# Nanobody recognition of a bacterial STAS/SEC14 domain-containing protein

Target, a bacterial STAS/SEC14 domain-containing protein: MLEILDSRDDVIAIKMSHKITGADLETTMDCLVEALAKHEIIHVFVETEAIDGIEISALPSHMARAMPLFGKLDRFGRVAVVADQAWVRLESRLESALLPNISYRAYTPEEREQALAWACGISP

Starting nanobody, numbered sequentially along the chain: QVQLQESGGGLVQAGGSLRLSCAASGSISSFDFMGWYRQAPGKQREFVAISLLDLTEYAGSVKGRFTISRDNAKNTVYLQMNSLEPEDTAVYYCNVRIGLVQYWGQGTQVTVSA

Computed backbone of the complex, before any changes:
């Protein structure tokens, strides 16, 4: 399940929960492509809750659409991940170490407001 | 498929120590998650500790007392449990996560007497 959250025009804010569908992945990608068309740098706030599956049949087309973004990593400033699951937070910490050009931070649900403020550039 | 075999559980007095081991069969990468969960009688299974490469995270209730470690050459994860309390009494489960797929062991009983 995907929920688009209200945020600044240059901040993509979403919540993902339970099973992620192909439509969820398409909608997320549409938001990213649209924001990149309007802004030189975009930021991301992702909230995850009880992730327990992804529609595997959608992965090939999603990866094909996502691949060009790996050539545009300098177009991403701050990425905040708020996750209730420890494996998601640990994966985000690994990504932070592997992608030094992106400011990648992982947060617990209790830190949600702090994460949102940081992603929006309101606090350090 | 991955199969998991836990060992090292048992009965111990409060303040004591135990070391749990979990050997995994099958293909596991150092980029896959290995970890420990526990379930006390009448409660839901809860997170204890997780490892990915050199990164670790602990549940707040065990931080500073429990240490997760990993031997990737042997596909084995360990949980060193020190300063055990009666509240640590539970069945401890080994977990391996490869992408979104999870594998679980059969569990090993840990009992901490007052």
């Amino acid at each position: 399940m995907l929920e688009i959250l209200d945020s600044r025009d240059d901040v993509i804010a979403i919540k993902m929960s339970h099973k992620i569908t192909g439509a969820d992945l398409e909608t997320t990608m549409d938001c990213l492509v649209e924001a990149l068309a309007k802004h030189e740098i975009i930021h991301v706030f992702v909230e995850t809750e009880a992730i327990d599956g992804i529609e595997i049949s959608a992965l090939p087309s999603h990866m094909a659409r996502a691949m060009p973004l790996f050539g545009k990593l300098d177009r991403f400033g701050r990425v905040a991940v708020v996750a209730d699951q420890a494996w998601v937070r640990l994966e985000s910490r690994l990504e932070s170490a592997l992608l030094p050009n992106i400011s990648y931070r992982a947060y617990t649900p209790e830190e949600r407001e702090q994460a949102l403020a940081w992603a929006c550039g309101i606090s350090p | 498929q991955v199969q998991l075999q836990e060992s090292g559980g048992g009965l111990v007095q409060a303040g004591g120590s135990l070391r749990l081991s979990c050997a995994a069969s099958g293909s596991i990468s150092s980029f896959d998650f290995m970890g420990w969960y526990r379930q006390a009688p009448g409660k839901q299974r809860e997170f204890v500790a997780i490892s990915l490469l050199d990164l670790t995270e602990y549940a707040g209730s065990v931080k500073g007392r429990f240490t997760i470690s990993r031997d990737n050459a042997k596909n084995t994860v360990y949980l060193q449990m020190n300063s055990l309390e009666p509240e640590d009494t539970a069945v401890y489960y080994c977990n391996v996560r490869i992408g979104l797929v999870q594998y679980w062991g059969q569990g090993t009983q840990v009992t901490v007497s007052a």

All structures and changes in binding described here were computed, and none was measured.

## F33H, I50F, L53M and E57Q

Together, these substitutions were predicted to destabilize the complex severely. In the starting nanobody, Phe33 of CDR1 and Ile50 of CDR2 lay against the target's Trp87 and Leu90. Also in CDR2, Leu53 touched target Leu94, and Glu57 formed a salt bridge with target Arg89. The new design had no reliable placement, perhaps because both packing and charge pairing were disturbed.

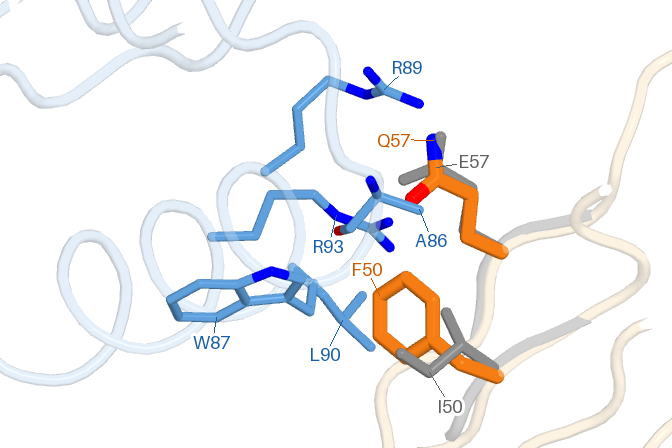
E57Q and I50F overlaid on the earlier pose near target Trp87, Arg89 and Leu90, with old side chains gray, new ones orange and target residues blue. Here and below, any dashes link polar atoms that lie close in one sampled model; only those that persist from model to model count as bonds in the text.

## T56L and E57M

This CDR2 pair was predicted to weaken binding greatly. Thr56 had hydrogen-bonded through its backbone to target Arg93. Leucine retains those backbone atoms, whereas methionine cannot replace Glu57's charge, making the salt bridge the likelier casualty. The model gave no dependable pose to check this.

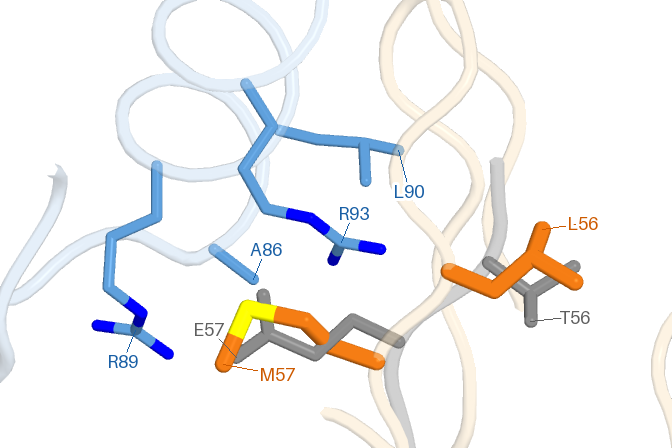
E57M and T56L overlaid on the earlier pose near target Arg89 and Arg93.

## I50L, T56G, E57Q and R97A

A large destabilization was predicted for this design, and its binding geometry was unresolved. Besides reshaping position 50 and making the backbone at 56 more flexible, it neutralized Glu57 and truncated CDR3's Arg97, which had rested against target Trp87.

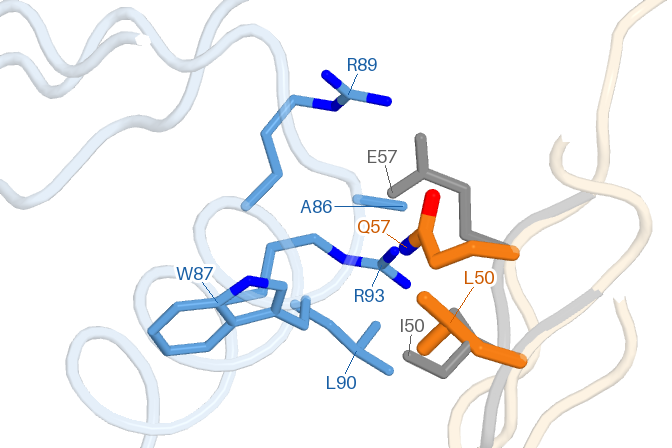
I50L and E57Q overlaid on the earlier pose near target Trp87, Arg89 and Leu90.

## L52M and T56I

These CDR2 substitutions were predicted to stabilize the complex, and the design replaced the starting nanobody as the running best. Met52 covered target Leu90 and Leu94 as leucine had, and Ile56 kept the backbone hydrogen bond to target Arg93. The unchanged partners left the gain unexplained.

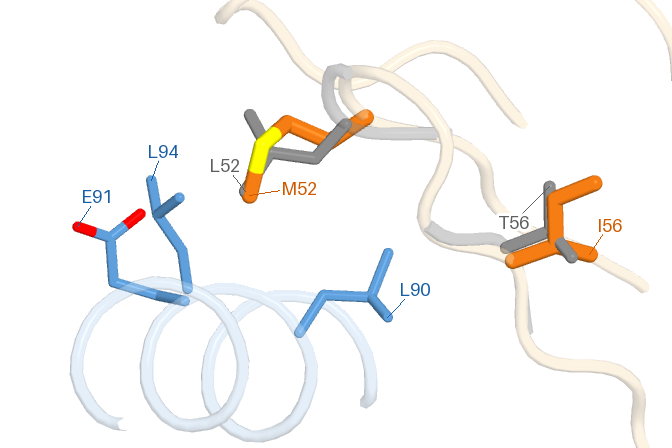
L52M and T56I with target Leu90, Glu91 and Leu94.

## F31N, I50T, R97K and L100H

Binding was predicted to weaken sharply with this set. The binder's Phe31 had made no lasting contact, but Ile50 and Arg97 had both met target Trp87, and CDR3's Leu100 had spanned target Gly53, Ile54 and Trp87. No credible pose emerged. Polar replacements at 50 and 100 may have suited this largely nonpolar surface poorly.

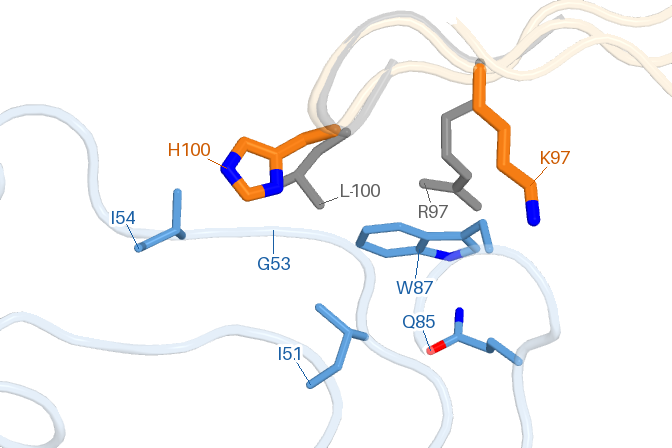
L100H and R97K overlaid on the earlier pose near target Gly53, Ile54 and Trp87.

## F33D

This single substitution was predicted to destabilize the complex strongly. Phe33 had covered target Trp87 and Leu90, while the Asp33 design could not be placed with confidence. Aspartate probably gave up that packing and brought a negative charge close to target Glu91.

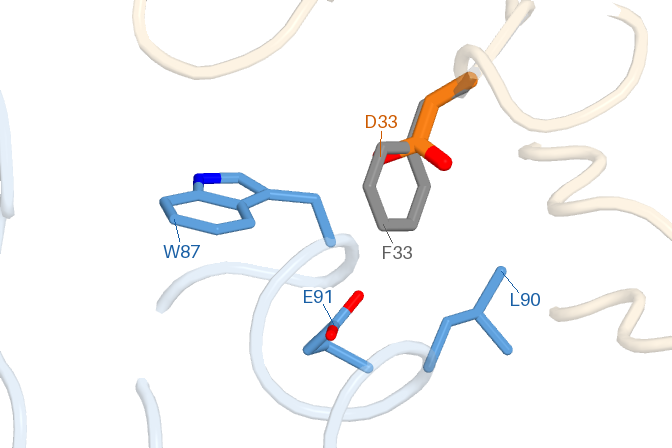
F33D overlaid on the earlier pose near target Trp87, Leu90 and Glu91.

## M52L, L55V, I56M and E57Q

Much weaker binding was predicted for this CDR2 combination, with no trustworthy pose. Valine shortened Leu55, which had lain across target Leu90, Arg93 and Leu94, and glutamine again removed the charge facing target Arg89. The effects could not be separated from those at 52 and 56.

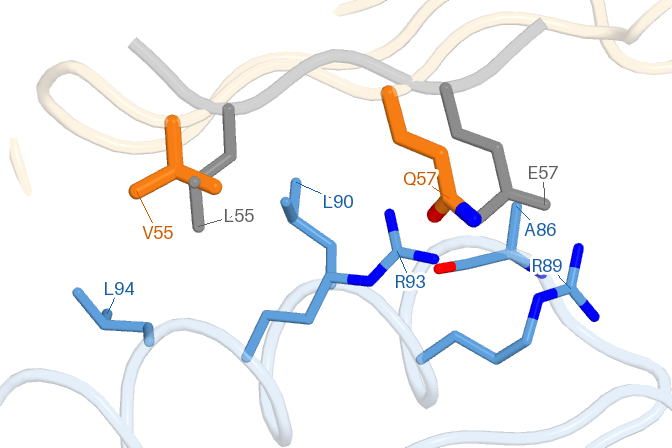
L55V and E57Q with target Arg89, Leu90, Arg93 and Leu94.

## F31S, F33M, L55I and L100F

These substitutions were predicted to weaken binding. Ser31 made no stable contact, and Ile55 and Phe100 kept their predecessors' partners. Met33 retained target Trp87 but exchanged Leu90 for Glu91. Elsewhere, the binder's Glu57 reached target Leu90, while its Leu53 left target Leu94. Poorer coverage of these helical leucines may have contributed.

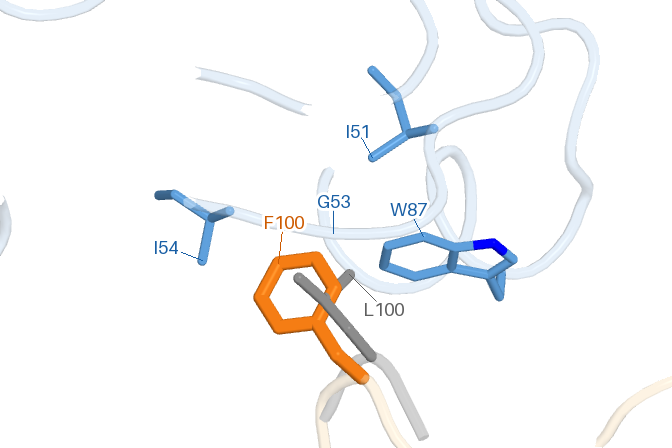
L100F with target Ile51, Gly53, Ile54 and Trp87.

## I50W, M52Y, E57Y and R97L

The complex was predicted to be greatly destabilized by this set, and the nanobody's position became uncertain. Bulky aromatics at 50 and 52 may have crowded the target helix around Leu90. The design also lacked Glu57's charge and the arginine that had lain against target Trp87.

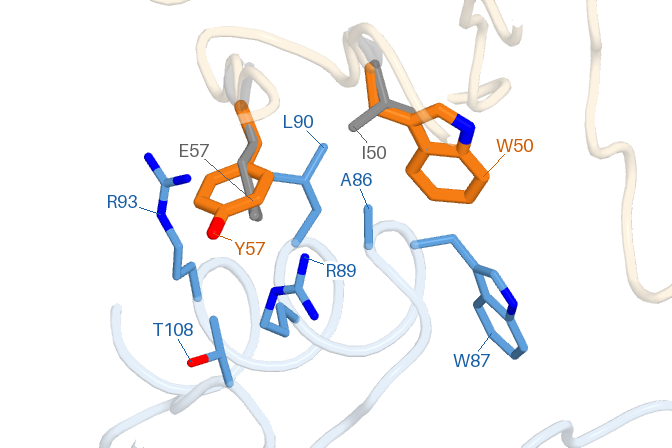
I50W and E57Y overlaid on the earlier pose near target Ala86, Trp87, Arg89 and Leu90.

## L100W

Alone, this CDR3 substitution was predicted to strengthen binding, and it was carried into the running best alongside Met52 and Ile56. Trp100 kept leucine's contacts with target Gly53, Ile54 and Trp87 and extended to Ile51 and Asp52. The broad indole ring probably helped by covering more of the target loop beside the helix.

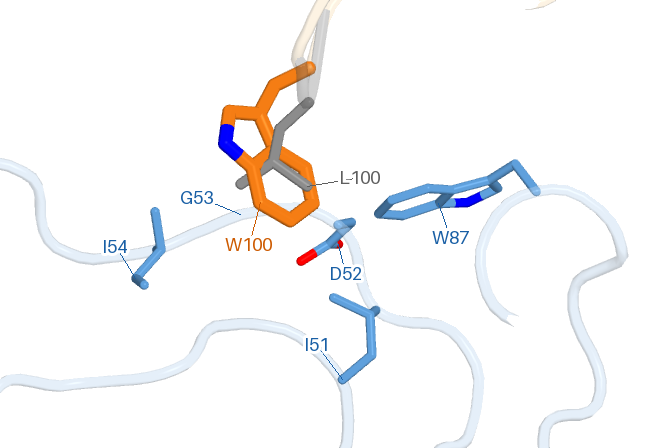
L100W with target Ile51, Asp52, Gly53, Ile54 and Trp87.

## F33P, M52L, I56T and W100L

This combination was predicted to weaken binding substantially. It amounted to the starting nanobody with proline at 33. Pro33 lost target Trp87 and Leu90 and only grazed Glu91, while Leu100 reached just Gly53 and Trp87. Both losses plausibly mattered, since Leu52 and Thr56 preserved the earlier contacts at their positions.

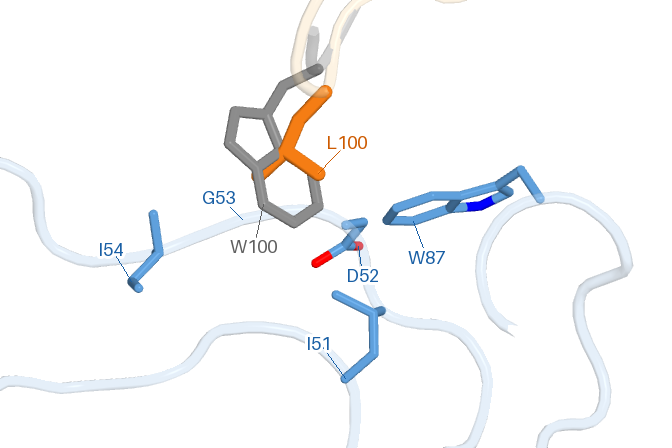
W100L with target Ile51, Asp52, Gly53, Ile54 and Trp87.

## F33Y, S51G, L55I and I56V

A marked destabilization was predicted here. Tyr33 kept phenylalanine's packing and added a hydrogen bond to target Glu91, and positions 51, 55 and 56 held their partners. However, the binder's Met52 lost target Leu90 and its Leu53 lost target Leu94. The new hydrogen bond apparently could not offset a looser fit of CDR2.

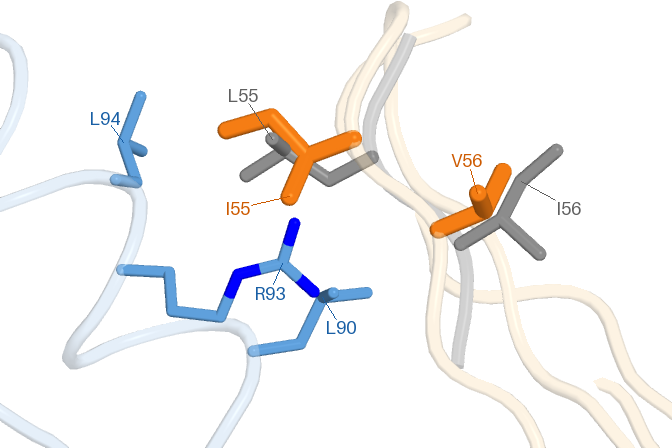
L55I and I56V with target Leu90, Arg93 and Leu94.

## F33G, I50V, L55F and I56V

These substitutions were predicted to weaken binding drastically, leaving no convincing pose. Glycine removed the side chain at 33 and valine shortened the one at 50, probably exposing target Trp87 and Leu90. The contributions of Phe55 and Val56 were unclear.

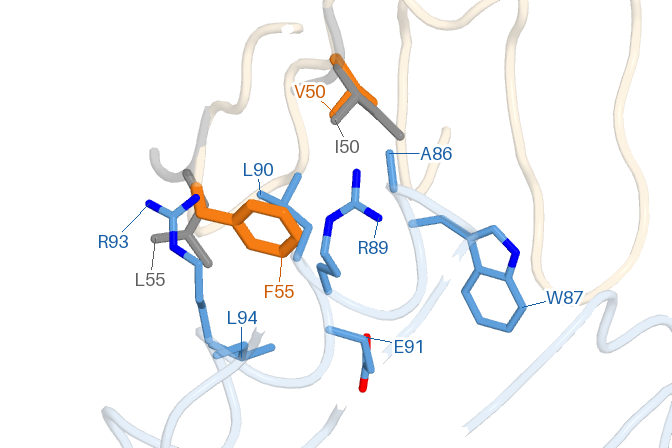
L55F and I50V overlaid on the earlier pose near target Trp87, Leu90, Arg93 and Leu94.

## F33I, I50L, M52L and L55D

This set was predicted to stabilize the complex and became the running best, retaining Ile56 and Trp100. Asp55 gave up leucine's packing on target Arg93 and Leu94 and formed a salt bridge with Arg93, while still touching Leu90. Ile33 and Leu52 kept the earlier contacts and added target Glu91, and Leu50 stayed against target Ala86, Trp87 and Leu90.

Neighboring binder residues adjusted. Phe31 reached target Leu94 as Leu53 drew back, and Glu57 gained packing on target Ala86 and Leu90. Ile56 lost its backbone hydrogen bond, and Trp100 lost target Asp52. The new charge pair was a plausible benefit, but no substitution could be credited individually.

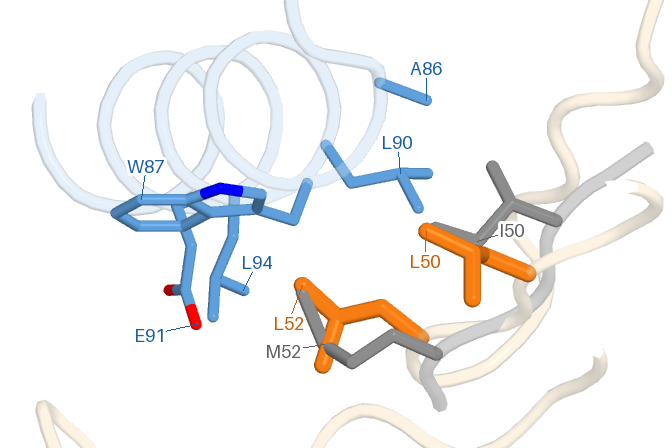
I50L and M52L with target Ala86, Trp87, Leu90, Glu91 and Leu94.

## I33L, D55Y, I56L and R97K

The prediction for this design was a large loss of binding strength, without a well-defined pose. Tyr55 could not form the salt bridge to target Arg93. Leu33 and Lys97, though chemically conservative, altered shapes that had fitted against target Trp87. Ile56 had made only glancing contact.

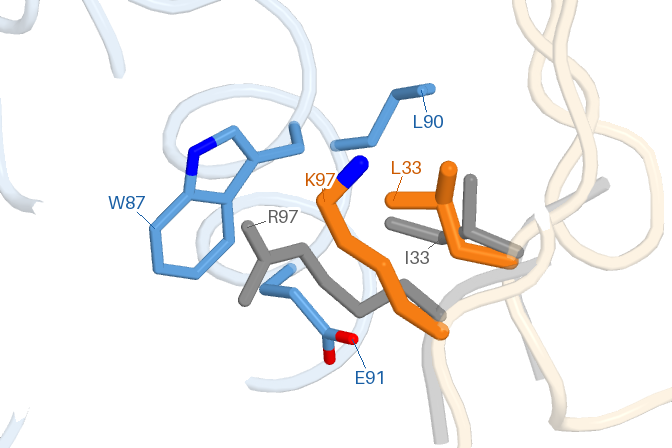
I33L and R97K overlaid on the earlier pose near target Trp87, Leu90 and Glu91.

## S51N and L53A

This CDR2 pair was predicted to leave binding essentially unchanged, and it was not carried forward. Ser51 had only brushed target Leu90, and Leu53 target Leu94. Neither replacement held a contact, suggesting that these marginal interactions contributed little.

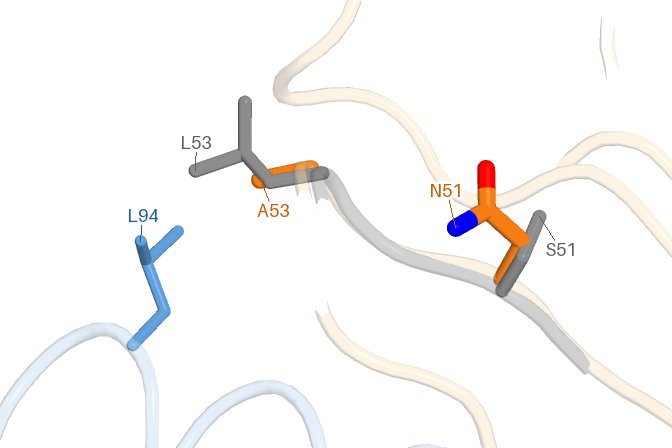
S51N and L53A with target Leu94.

## The final design

The best design overall carried F33I, I50L, L55D, T56I and L100W, with position 52 back to leucine. It was predicted to bind far more strongly than the starting nanobody, through a confidently modelled interface.

Final sequence: QVQLQESGGGLVQAGGSLRLSCAASGSISSFDIMGWYRQAPGKQREFVALSLLDDIEYAGSVKGRFTISRDNAKNTVYLQMNSLEPEDTAVYYCNVRIGWVQYWGQGTQVTVSA

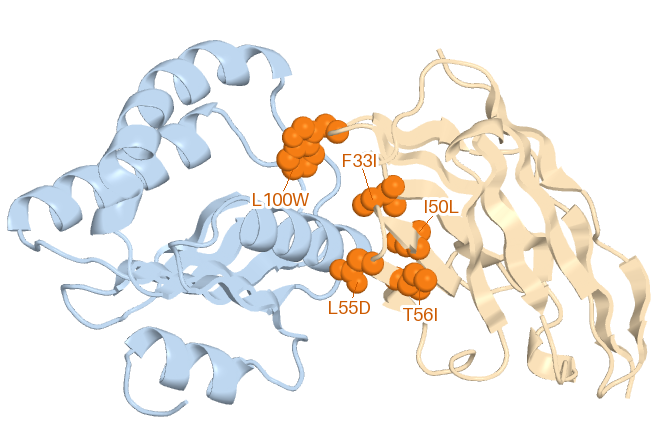
The final complex, with the target pale blue, the nanobody pale orange and side chains differing from the start as orange spheres.

## What the predictions favored

The predictions favored nonpolar coverage of the target's helical Trp87, Leu90 and Leu94 by binder positions 33, 50 and 52. Isoleucine or phenylalanine served at 33, leucine or isoleucine at 50, and leucine or methionine at 52. Phe31 and framework Phe47 added contacts with target Leu94 and Ala86, respectively. At 100, tryptophan was preferred to leucine, reaching from target Trp87 to the loop at Ile51, Gly53 and Ile54.

Acidic side chains suited the target's arginines: in the final model, the binder's Glu57 paired with Arg89 and Arg93, and its Asp55 with Arg93. Every design that replaced Glu57, or the Arg97 lying against target Trp87, was predicted to bind much more weakly, although neither was changed alone. Positions 51 and 53 appeared tolerant in the final design.

The predictions argued most directly against aspartate or proline at 33. With less certainty, they also disfavored glycine there, aromatic or smaller side chains at 50, and loss of the charges facing the target's arginines.